The target is a NUDIX family hydrolase from Cyclobacteriaceae, possibly a single domain of the protein. Its site combines a helix running through His95, Leu98 and Arg99, a stretch from Val108 to Val114 that includes the acidic Glu110, and a loop containing Ile139, Lys140 and Asp142.

Target sequence: MEFDKLIKILKSGLEHPLPGKDAQLIMSPQPVDPKRFLTRESGSHRQGAVLIMLYPDQGQAFFPLIKRPVYEGAHSGQIALPGGKKEKEDPNLIHTALREASEEVGIVPETVEVLGTLTDLYISASNFLVTPVIGISHIKPDFVPEEKEVDRIIQTTIGQLTDPTFRKRKNLELSKNFSLDTPYFEVEKEMVWGATAMILGEFLQILENGKQI

The binder is an antibody Fv with this starting sequence: VH: DVQLQESGPSLVKPSQTLSLTCSVTGDSSSKLGWSWIRKFPGNRLEYMGYVNEYGYTHYNPSLKSRISITRDTSKNQYYLDLNSVTTEDTATYYCANTLNGYWGQGTLVTVSA VL: DIVLTQSPATLSVTPGNSVSLSCRASQSFRRYRHWYQQKSHESPRLLIKFLNQLASGIPSRFSGSGSGTDFTLSINSVETEDFGMYFCQQLSHRGYTFGGGTKLEIK

Computed backbone of the complex, before any changes:
């Protein structure tokens, strides 16, 4: 999709109410985690933010995903959006998203036009409430992967998310007697699933809503 | 159409705090971020720091212990505080959005006894 | 920190001739490269943004280029209004820095 066209569609779609949890659920693993919908008291969860940052390369629209390093622990080797935990000095979650993306992939926050936030998503495995942030850069960043947090950066197109041949399902065995049947996006032979896929599902619905103007 | 105006004292004594205000006018200016940049007598420019509409800040590491950049979005004003000044902080101070080429006129601040 | 080294420090030129001003970065973060002109008693004026994009209202005799750590401001057929100071700037996640400047003066 051409970058300039995408930005017009995206800004138009963001003028509507957010699609919300129904759009996120399209990409949810099955069975659905009922904890995602429980009311939580303030301070009972960790706070985090991720960034969907759209940029042009030869006129085409891209955004970065990261592959986490492989090691023992949660989220090992997973595909994620740039982002991380809210820190004490962050005045809000938009600041968190920009700071973490700068640290992890080397973006320059001054060059990012923030368009808004998406629907919060609770991740029970890590007890995080995640705020997705949408921004644009009018120039391709000089990406620098942070070695401790990032194995590699995947420069992802909108077409890789929307092409039906790359939207697949898989049964994941997470433990000996626990498995999930999950939809996922296949991006450069990597599996994008779970919270990241759910966030991108809402993002794709915003784009569809923006086309209807 | 964006306009910037720096204001504050032109003379500050050593060890005091230098405080400047950037007043910004223009329809889209409330969605932009703003930098403080200074020019020393020898024509050297120094980027001091940046703040955006969401409170993201970036400070020059050489100033990090002494600098604070804040904003009042209701007044569309941005404030520079530089603590513990010395005569080496004598400079012309600008507020700016460097990516869009918006610069104030600058204000000369002299630090002397 | 990324250090920007501008050369030459002073460049004398006869109006009508073309010149190139050099800026070398200590690291290869090349896309966020800007050029400014500052005349006496004036604020800096953005000439080139993002390495090679002409800023609004800037004459086409100005152009920017570069590769790796080196980037250049070119002025084709210098005019008398072009004399003054020229600064390069970079922005990166490691910091925002200016070069030391090049003075362009009449020969």
């Amino acid at each position: 999709m051409e970058f300039d066209k995408l930005i017009k569609i995206l800004k138009s779609g963001l003028e509507h109410p957010l699609p919300g949890k129904d759009a996120q659920l399209i990409m949810s693993p099955q069975p659905v985690d009922p904890k995602r919908f429980l009311t939580r008291e303030s301070g009972s969860h960790r706070q985090g933010a991720v960034l969907i940052m759209l940029y042009p390369d030869q006129g085409q629209a891209f955004f970065p995903l990261i592959k986490r390093p492989v090691y023992e622990g949660a989220h090992s080797g997973q595909i994620a959006l740039p982002g991380g935990k809210k820190e004490k000095e962050d005045p809000n979650l938009i600041h968190t998203a920009l700071r973490e993306a700068s640290e992890e992939v080397g973006i320059v926050p001054e060059t990012v036009e923030v368009l808004g936030t998406l629907t919060d998503l609770y991740i029970s495995a890590s007890n995080f409430l995640v705020t997705p942030v949408i921004g644009i850069s009018h120039i391709k960043p000089d990406f620098v992967p942070e070695e401790k947090e990032v194995d590699r950066i995947i420069q992802t197109t909108i077409g890789q998310l929307t092409d039906p041949t790359f939207r697949k399902r898989k049964n994941l065995e997470l433990s000996k007697n626990f498995s999930l049947d999950t939809p996922y996006f296949e991006v450069e032979k990597e599996m994008v699933w779970g919270a990241t896929a759910m966030i991108l599902g809402e993002f794709l619905q915003i784009l569809e809503n923006g086309k209807q103007i | 159409d964006v306009q910037l105006q720096e204001s504050g004292p032109s003379l500050v004594k050593p060890s005091q705090t230098l405080s400047l205000t950037c007043s910004v006018t223009g329809d889209s200016s409330s969605k932009l971020g703003w930098s403080w940049i200074r020019k020393f007598p020898g024509n050297r420019l120094e980027y001091m720091g940046y703040v955006n509409e969401y409170g993201y800040t970036h400070y020059n590491p050489s100033l990090k212990s002494r600098i604070s950049i804040t904003r009042d979005t209701s007044k569309n004003q941005y404030y520079l505080d530089l603590n513990s000044v010395t005569t080496e902080d004598t400079a012309t101070y600008y507020c700016a959005n460097t990516l869009n080429g918006y610069w104030g006129q600058g204000t000369l601040v002299t630090v002397s006894a | 920190d990324i250090v920007l080294t501008q050369s030459p420090a002073t460049l004398s030129v006869t109006p009508g001739n073309s010149v190139s001003l050099s800026c070398r970065a200590s690291q290869s973060f090349r896309r966020y490269r800007h050029w400014y002109q500052q005349k006496s008693h004036e604020s800096p004026r953005l000439l080139i943004k993002f390495l090679n994009q002409l800023a609004s209202g800037i004459p086409s005799r100005f152009s920017g280029s570069g590769s790796g750590t080196d980037f250049t401001l070119s002025i084709n057929s210098v005019e008398t209004e072009d004399f003054g100071m020229y600064f390069c700037q970079q922005l990166s996640h490691r910091g925002y820095t200016f070069g030391g400047g090049t003075k362009l003066e009449i020969k």

Numbering is sequential along each chain. Binder residues carry VH or VL, and all others belong to the target. Every structure and outcome here is a computed prediction, so real binding may differ. Each mutant is built on and compared with the incumbent, the best design so far.

Problem: What does VH K31R + VL R31N do to the starting design?

Solution: Predicted binding is essentially unchanged, and the start remains the incumbent. In CDR-H1, VH Arg31 only grazes Glu113 and Val114, where lysine has no steady contact. In CDR-L1, VL Asn31 keeps the backbone hydrogen bond to Asp142 but gives up arginine's other contacts, including the salt bridge. It also removes a positive charge near Lys140, so losses and gains may cancel.

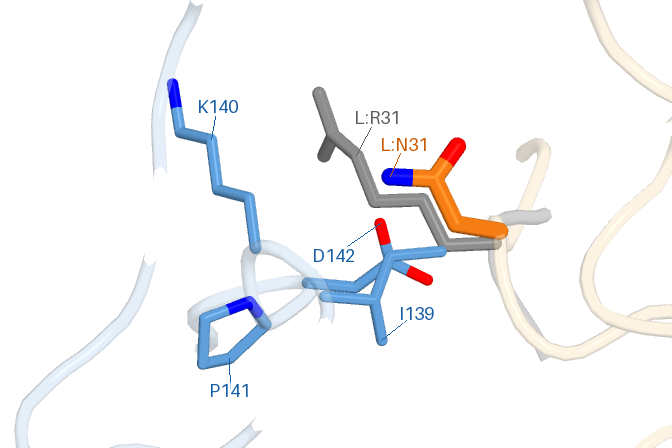
VL R31N beside Ile139, Lys140, Pro141 and Asp142, with the old side chain gray, the new one orange and target residues blue. These views use one predicted model apiece and draw its polar contacts as dashes; some don't hold up in repeat predictions, and the text doesn't count them.

Problem: How does VH Y56H + VL L91V fare?

Solution: It underperforms badly in silico, with no reliable binding pose. In the incumbent, VH Tyr56 of CDR-H2 lies against His95, Leu98, Arg99 and Pro109, while VL Leu91 of CDR-L3 meets Val108. Both replacements are smaller and may leave these surfaces poorly covered, though either could be responsible.

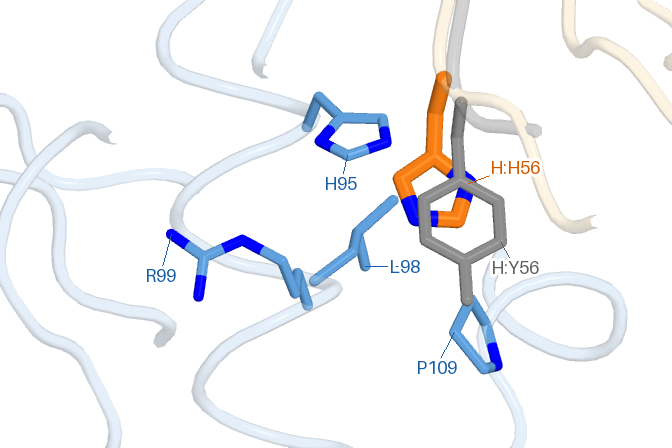
VH Y56H with His95, Leu98, Arg99 and Pro109.

Problem: What follows from VH T98K + VH L99Y + VL R30S?

Solution: The predicted effect is negative. In CDR-H3, VH Lys98 rests against Glu110, which threonine scarcely reaches, but forms no salt bridge. VH Tyr99 retains leucine's contact with Thr111 and loses Glu110. VL Ser30 hydrogen-bonds to Asp142, as arginine does through the backbone. Nearby, VL Phe29 leaves Val144 and VL Arg31 loses its bond to the Lys140 backbone, suggesting a looser grip on that loop.

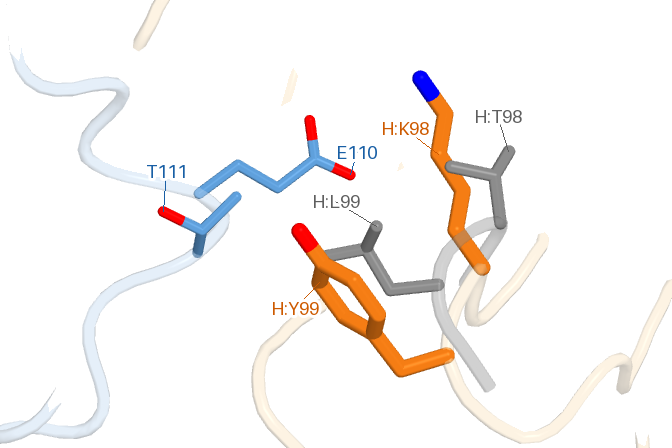
VH L99Y + VH T98K with Glu110 and Thr111.

Problem: How does VL Y32W + VL Y96F compare with the incumbent?

Solution: It is far inferior by the score, and the model cannot place it confidently. VL Tyr32 normally sits against Val108, Thr111 and Ile139, and VL Tyr96 against Val108 and Glu110. Tryptophan may fit the first space poorly, while phenylalanine removes a hydroxyl near an acidic residue.

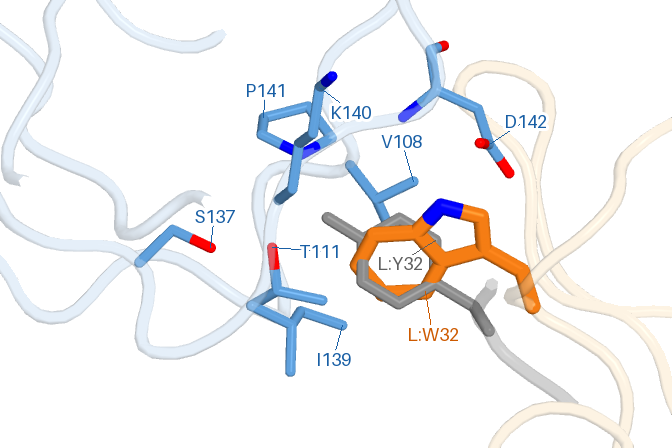
VL Y32W with Val108, Thr111 and the loop from Ile139 to Asp142.

Problem: What happens with VH Y54F + VL F50M?

Solution: Predicted binding is weaker. VH Phe54 preserves tyrosine's backbone bond to Asn92 and its packing on Ile94 and Val114. In CDR-L2, VL Met50 touches Ile139 just as phenylalanine does. The contacts therefore do not explain the decline.

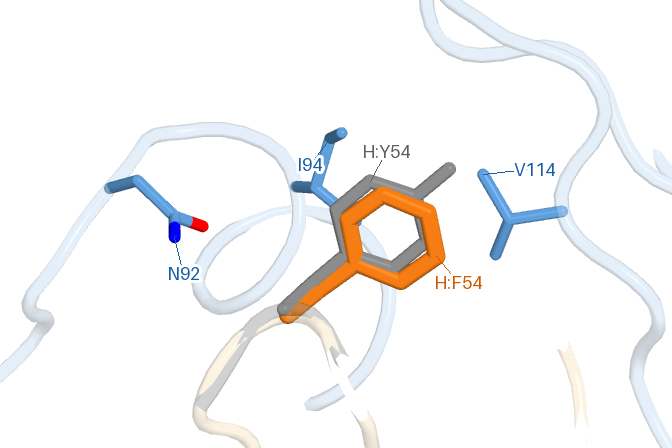
VH Y54F with Asn92, Ile94 and Val114.

Problem: What is the effect of VH Y50F + VH Y54F, which removes two CDR-H2 hydroxyls?

Solution: The mutant underperforms in silico. VH Phe50 still lies on Glu110 and VH Phe54 keeps its partners, although VL Arg31 loses its bond to the Lys140 backbone. The hydroxyls may suit this partly polar surface, but neither edit is tested alone.

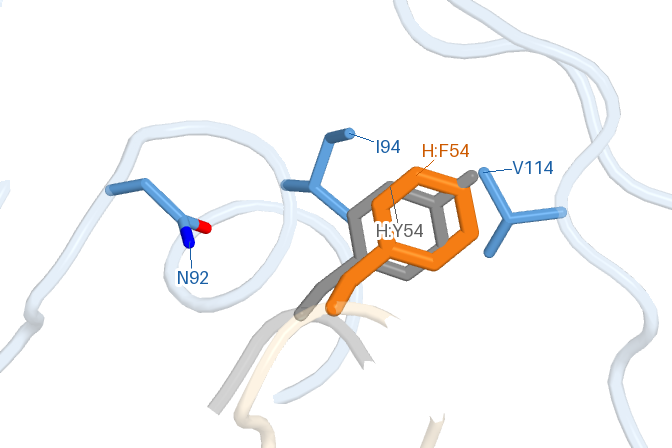
VH Y54F next to Asn92, Ile94 and Val114.

Problem: How does VH G33S + VL R30E + VL R31N perform?

Solution: It outperforms the start in silico and becomes the incumbent. VH Ser33 in CDR-H1 reaches Glu110, with which glycine has no steady contact. VL Glu30 and VL Asn31 both keep backbone bonds to Asp142. The asparagine also retains Ile139 and the bond to the Lys140 backbone, shedding both the salt bridge and the like-charge pairing.

Elsewhere, VH Tyr50 and VH Tyr54 gain bonds to the backbones of Glu110 and Val114, respectively, and VL Tyr32 trades Thr111 for Pro141. Since VL R31N also appears in the earlier, neutral mutant, the benefit probably depends on its companions.

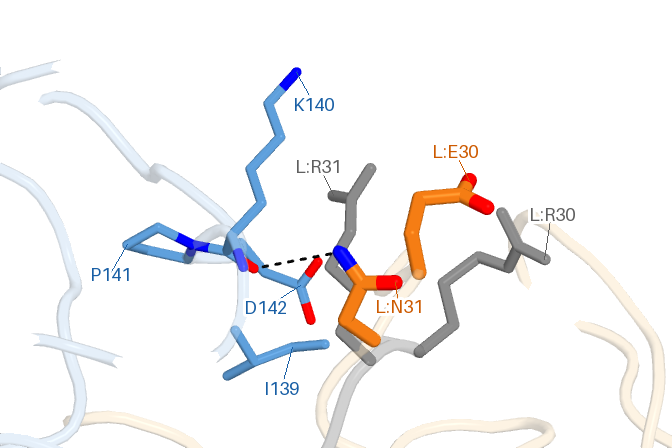
VL R31N + VL R30E with Ile139, Lys140, Pro141 and Asp142.

Problem: What does VH Y54M + VL F50M + VL L91V do?

Solution: The predicted effect is strongly negative, leaving no trustworthy pose. The incumbent sets VH Tyr54 on Ile94 and Val114, VL Phe50 on Thr111 and Ile139, and VL Leu91 on Val108. Swapping two rings for flexible chains while shortening the leucine plausibly weakens several hydrophobic patches at once.

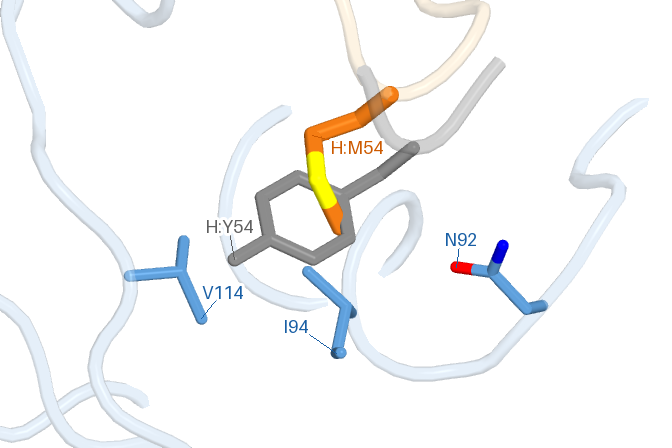
VH Y54M with Asn92, Ile94 and Val114.

Problem: How does VH G55L + VL R33F compare?

Solution: It is superior by the score, and both edits are carried forward. VH Leu55 gives CDR-H2 a nonpolar side chain against Pro91, which glycine only brushes. VL position 33 has no steady target contact as either residue, so any contribution is probably indirect.

The gain comes even though VH Tyr54 loses its bond to the Val114 backbone, VH Leu99 leaves Thr111, and VL Glu30 approaches the like-charged Asp142. Covering Pro91 is a plausible reason, but the edits are not separated.

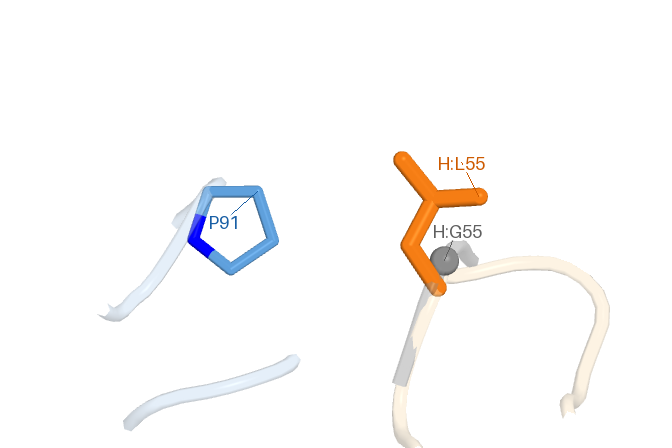
VH G55L with Pro91.

Problem: What comes of VL Y32F + VL F50M?

Solution: Predicted binding is much weaker, and no convincing pose emerges. VL Tyr32 in the incumbent hydrogen-bonds to the Val108 backbone, makes a backbone bond to Asp142, and nestles against Val108, Pro141 and Asp142. Phenylalanine lacks the hydroxyl that probably holds Val108. VL Met50 also removes the ring from Thr111 and Ile139, so the cause may be shared.

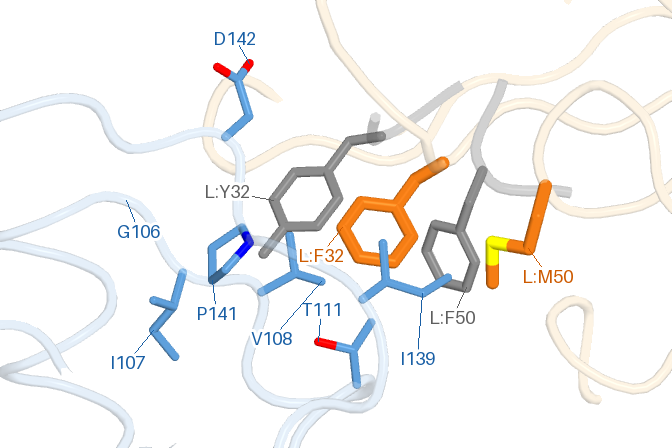
VL Y32F + VL F50M with Val108, Thr111, Ile139, Pro141 and Asp142.

Problem: How does VH Y54L + VL F50Y fare?

Solution: The mutant is inferior by the score. VH Leu54 keeps Ile94 but loses Val114 and the backbone bond to Asn92, while VL Tyr50 keeps Ile139 but loses Thr111. In exchange, VH Ser33 hydrogen-bonds to Glu110, VH Leu99 regains Thr111, and VL Glu30 forms a salt bridge with Lys140. These additions apparently do not make up for the losses.

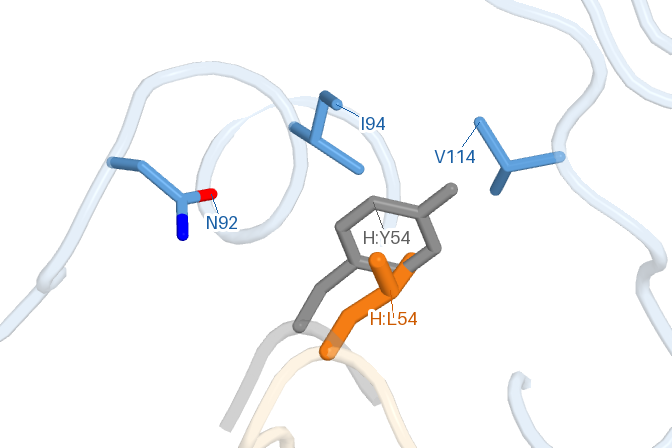
VH Y54L with Asn92, Ile94 and Val114.

Problem: What is the effect of VH S33K + VH Y54Q?

Solution: It underperforms by a wide margin in silico. VH Lys33 stays against Glu110 and bonds to the backbones of Pro109 and Glu110, without forming a salt bridge. VH Gln54 holds only Ile94, giving up Asn92 and Val114. A polar amide probably suits this greasy patch poorly, and the long lysine may add strain.

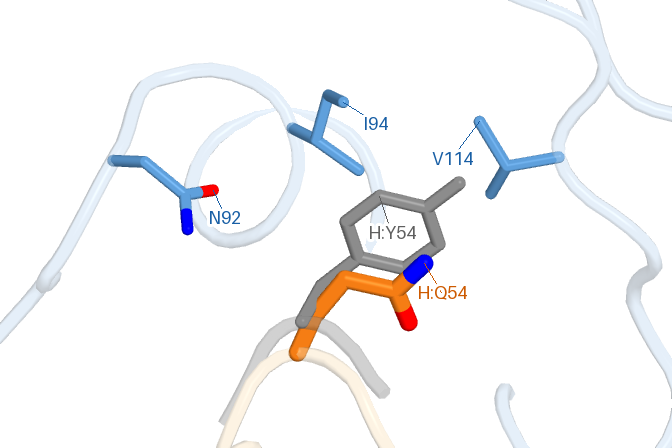
VH Y54Q with Asn92, Ile94 and Val114.

Problem: What happens with VH H58Y + VL G95Q?

Solution: The predicted effect is positive, making this the new incumbent. Neither position, in CDR-H2 and CDR-L3 respectively, steadily touches the target before or after. Instead, VL Arg94 gains bonds to the backbones of Ser102 and Glu103 and settles on Gly106, while VL His93 leaves Ser102 and Gly106. The edits may reshape CDR-L3, presenting arginine to the carbonyls at the helix end.

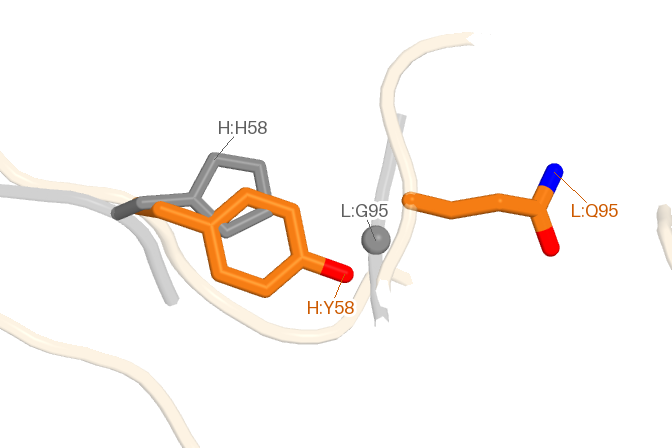
VH H58Y + VL G95Q, with no target residue near enough to be drawn.

Problem: How does VH S33R + VL L91F perform?

Solution: Predicted binding is weaker, so the incumbent stays. VH Arg33 remains against Glu110 and adds bonds to the backbones of Glu110 and Val112. VH Thr98 also gains a bond to Glu110, and VL Phe91 contacts Val108 as leucine does. These contacts do not account for the drop, though the larger side chains may crowd the interface.

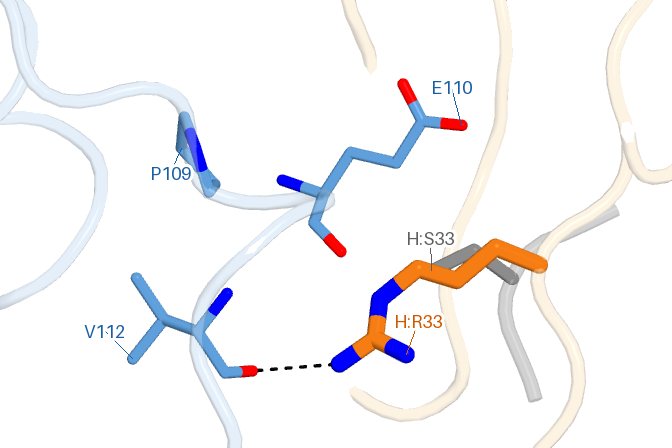
VH S33R with Pro109, Glu110 and Val112.

The best design overall carries VH G33S + G55L + H58Y and VL R30E + R31N + R33F + G95Q. It is far superior to the start by the score, with a confidently predicted interface.

Final sequence: VH: DVQLQESGPSLVKPSQTLSLTCSVTGDSSSKLSWSWIRKFPGNRLEYMGYVNEYLYTYYNPSLKSRISITRDTSKNQYYLDLNSVTTEDTATYYCANTLNGYWGQGTLVTVSA VL: DIVLTQSPATLSVTPGNSVSLSCRASQSFENYFHWYQQKSHESPRLLIKFLNQLASGIPSRFSGSGSGTDFTLSINSVETEDFGMYFCQQLSHRQYTFGGGTKLEIK

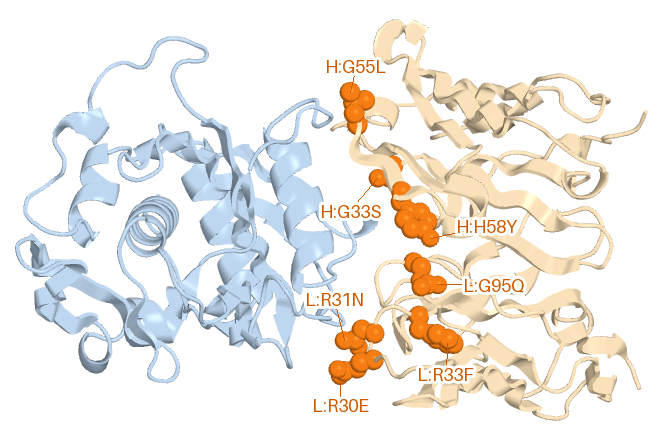
The final complex, with the target pale blue, the binder pale orange and side chains that differ from the start as orange spheres.

The predictions favor broad aromatic coverage from CDR-H2: VH Tyr54 on Ile94 and Val114, and VH Tyr56 on the helix and Pro109, with nonpolar VH Leu55 covering Pro91. Around Glu110 they favor uncharged partners, namely small VH Ser33, VH Leu99, and the hydroxyl-bearing VH Tyr50 and VL Tyr96.

On the VL side, the modelled interface relies on VL Tyr32 spanning Val108 and the Asp142 loop, VL Phe50 on Thr111 and Ile139, and medium-sized VL Leu91 on Val108. VL Glu30 and VL Asn31 hold the loop through backbone hydrogen bonds, with no need for a salt bridge to Asp142, while VL Arg94 engages the helix end.

The predictions discourage replacing those aromatics, even conservatively, resizing VL Leu91, or placing long basic side chains at VH 33 or VH 98 beside Glu110. Because all edits come in combinations, these preferences are inferences, best supported where several different replacements point the same way, as at VH Tyr54.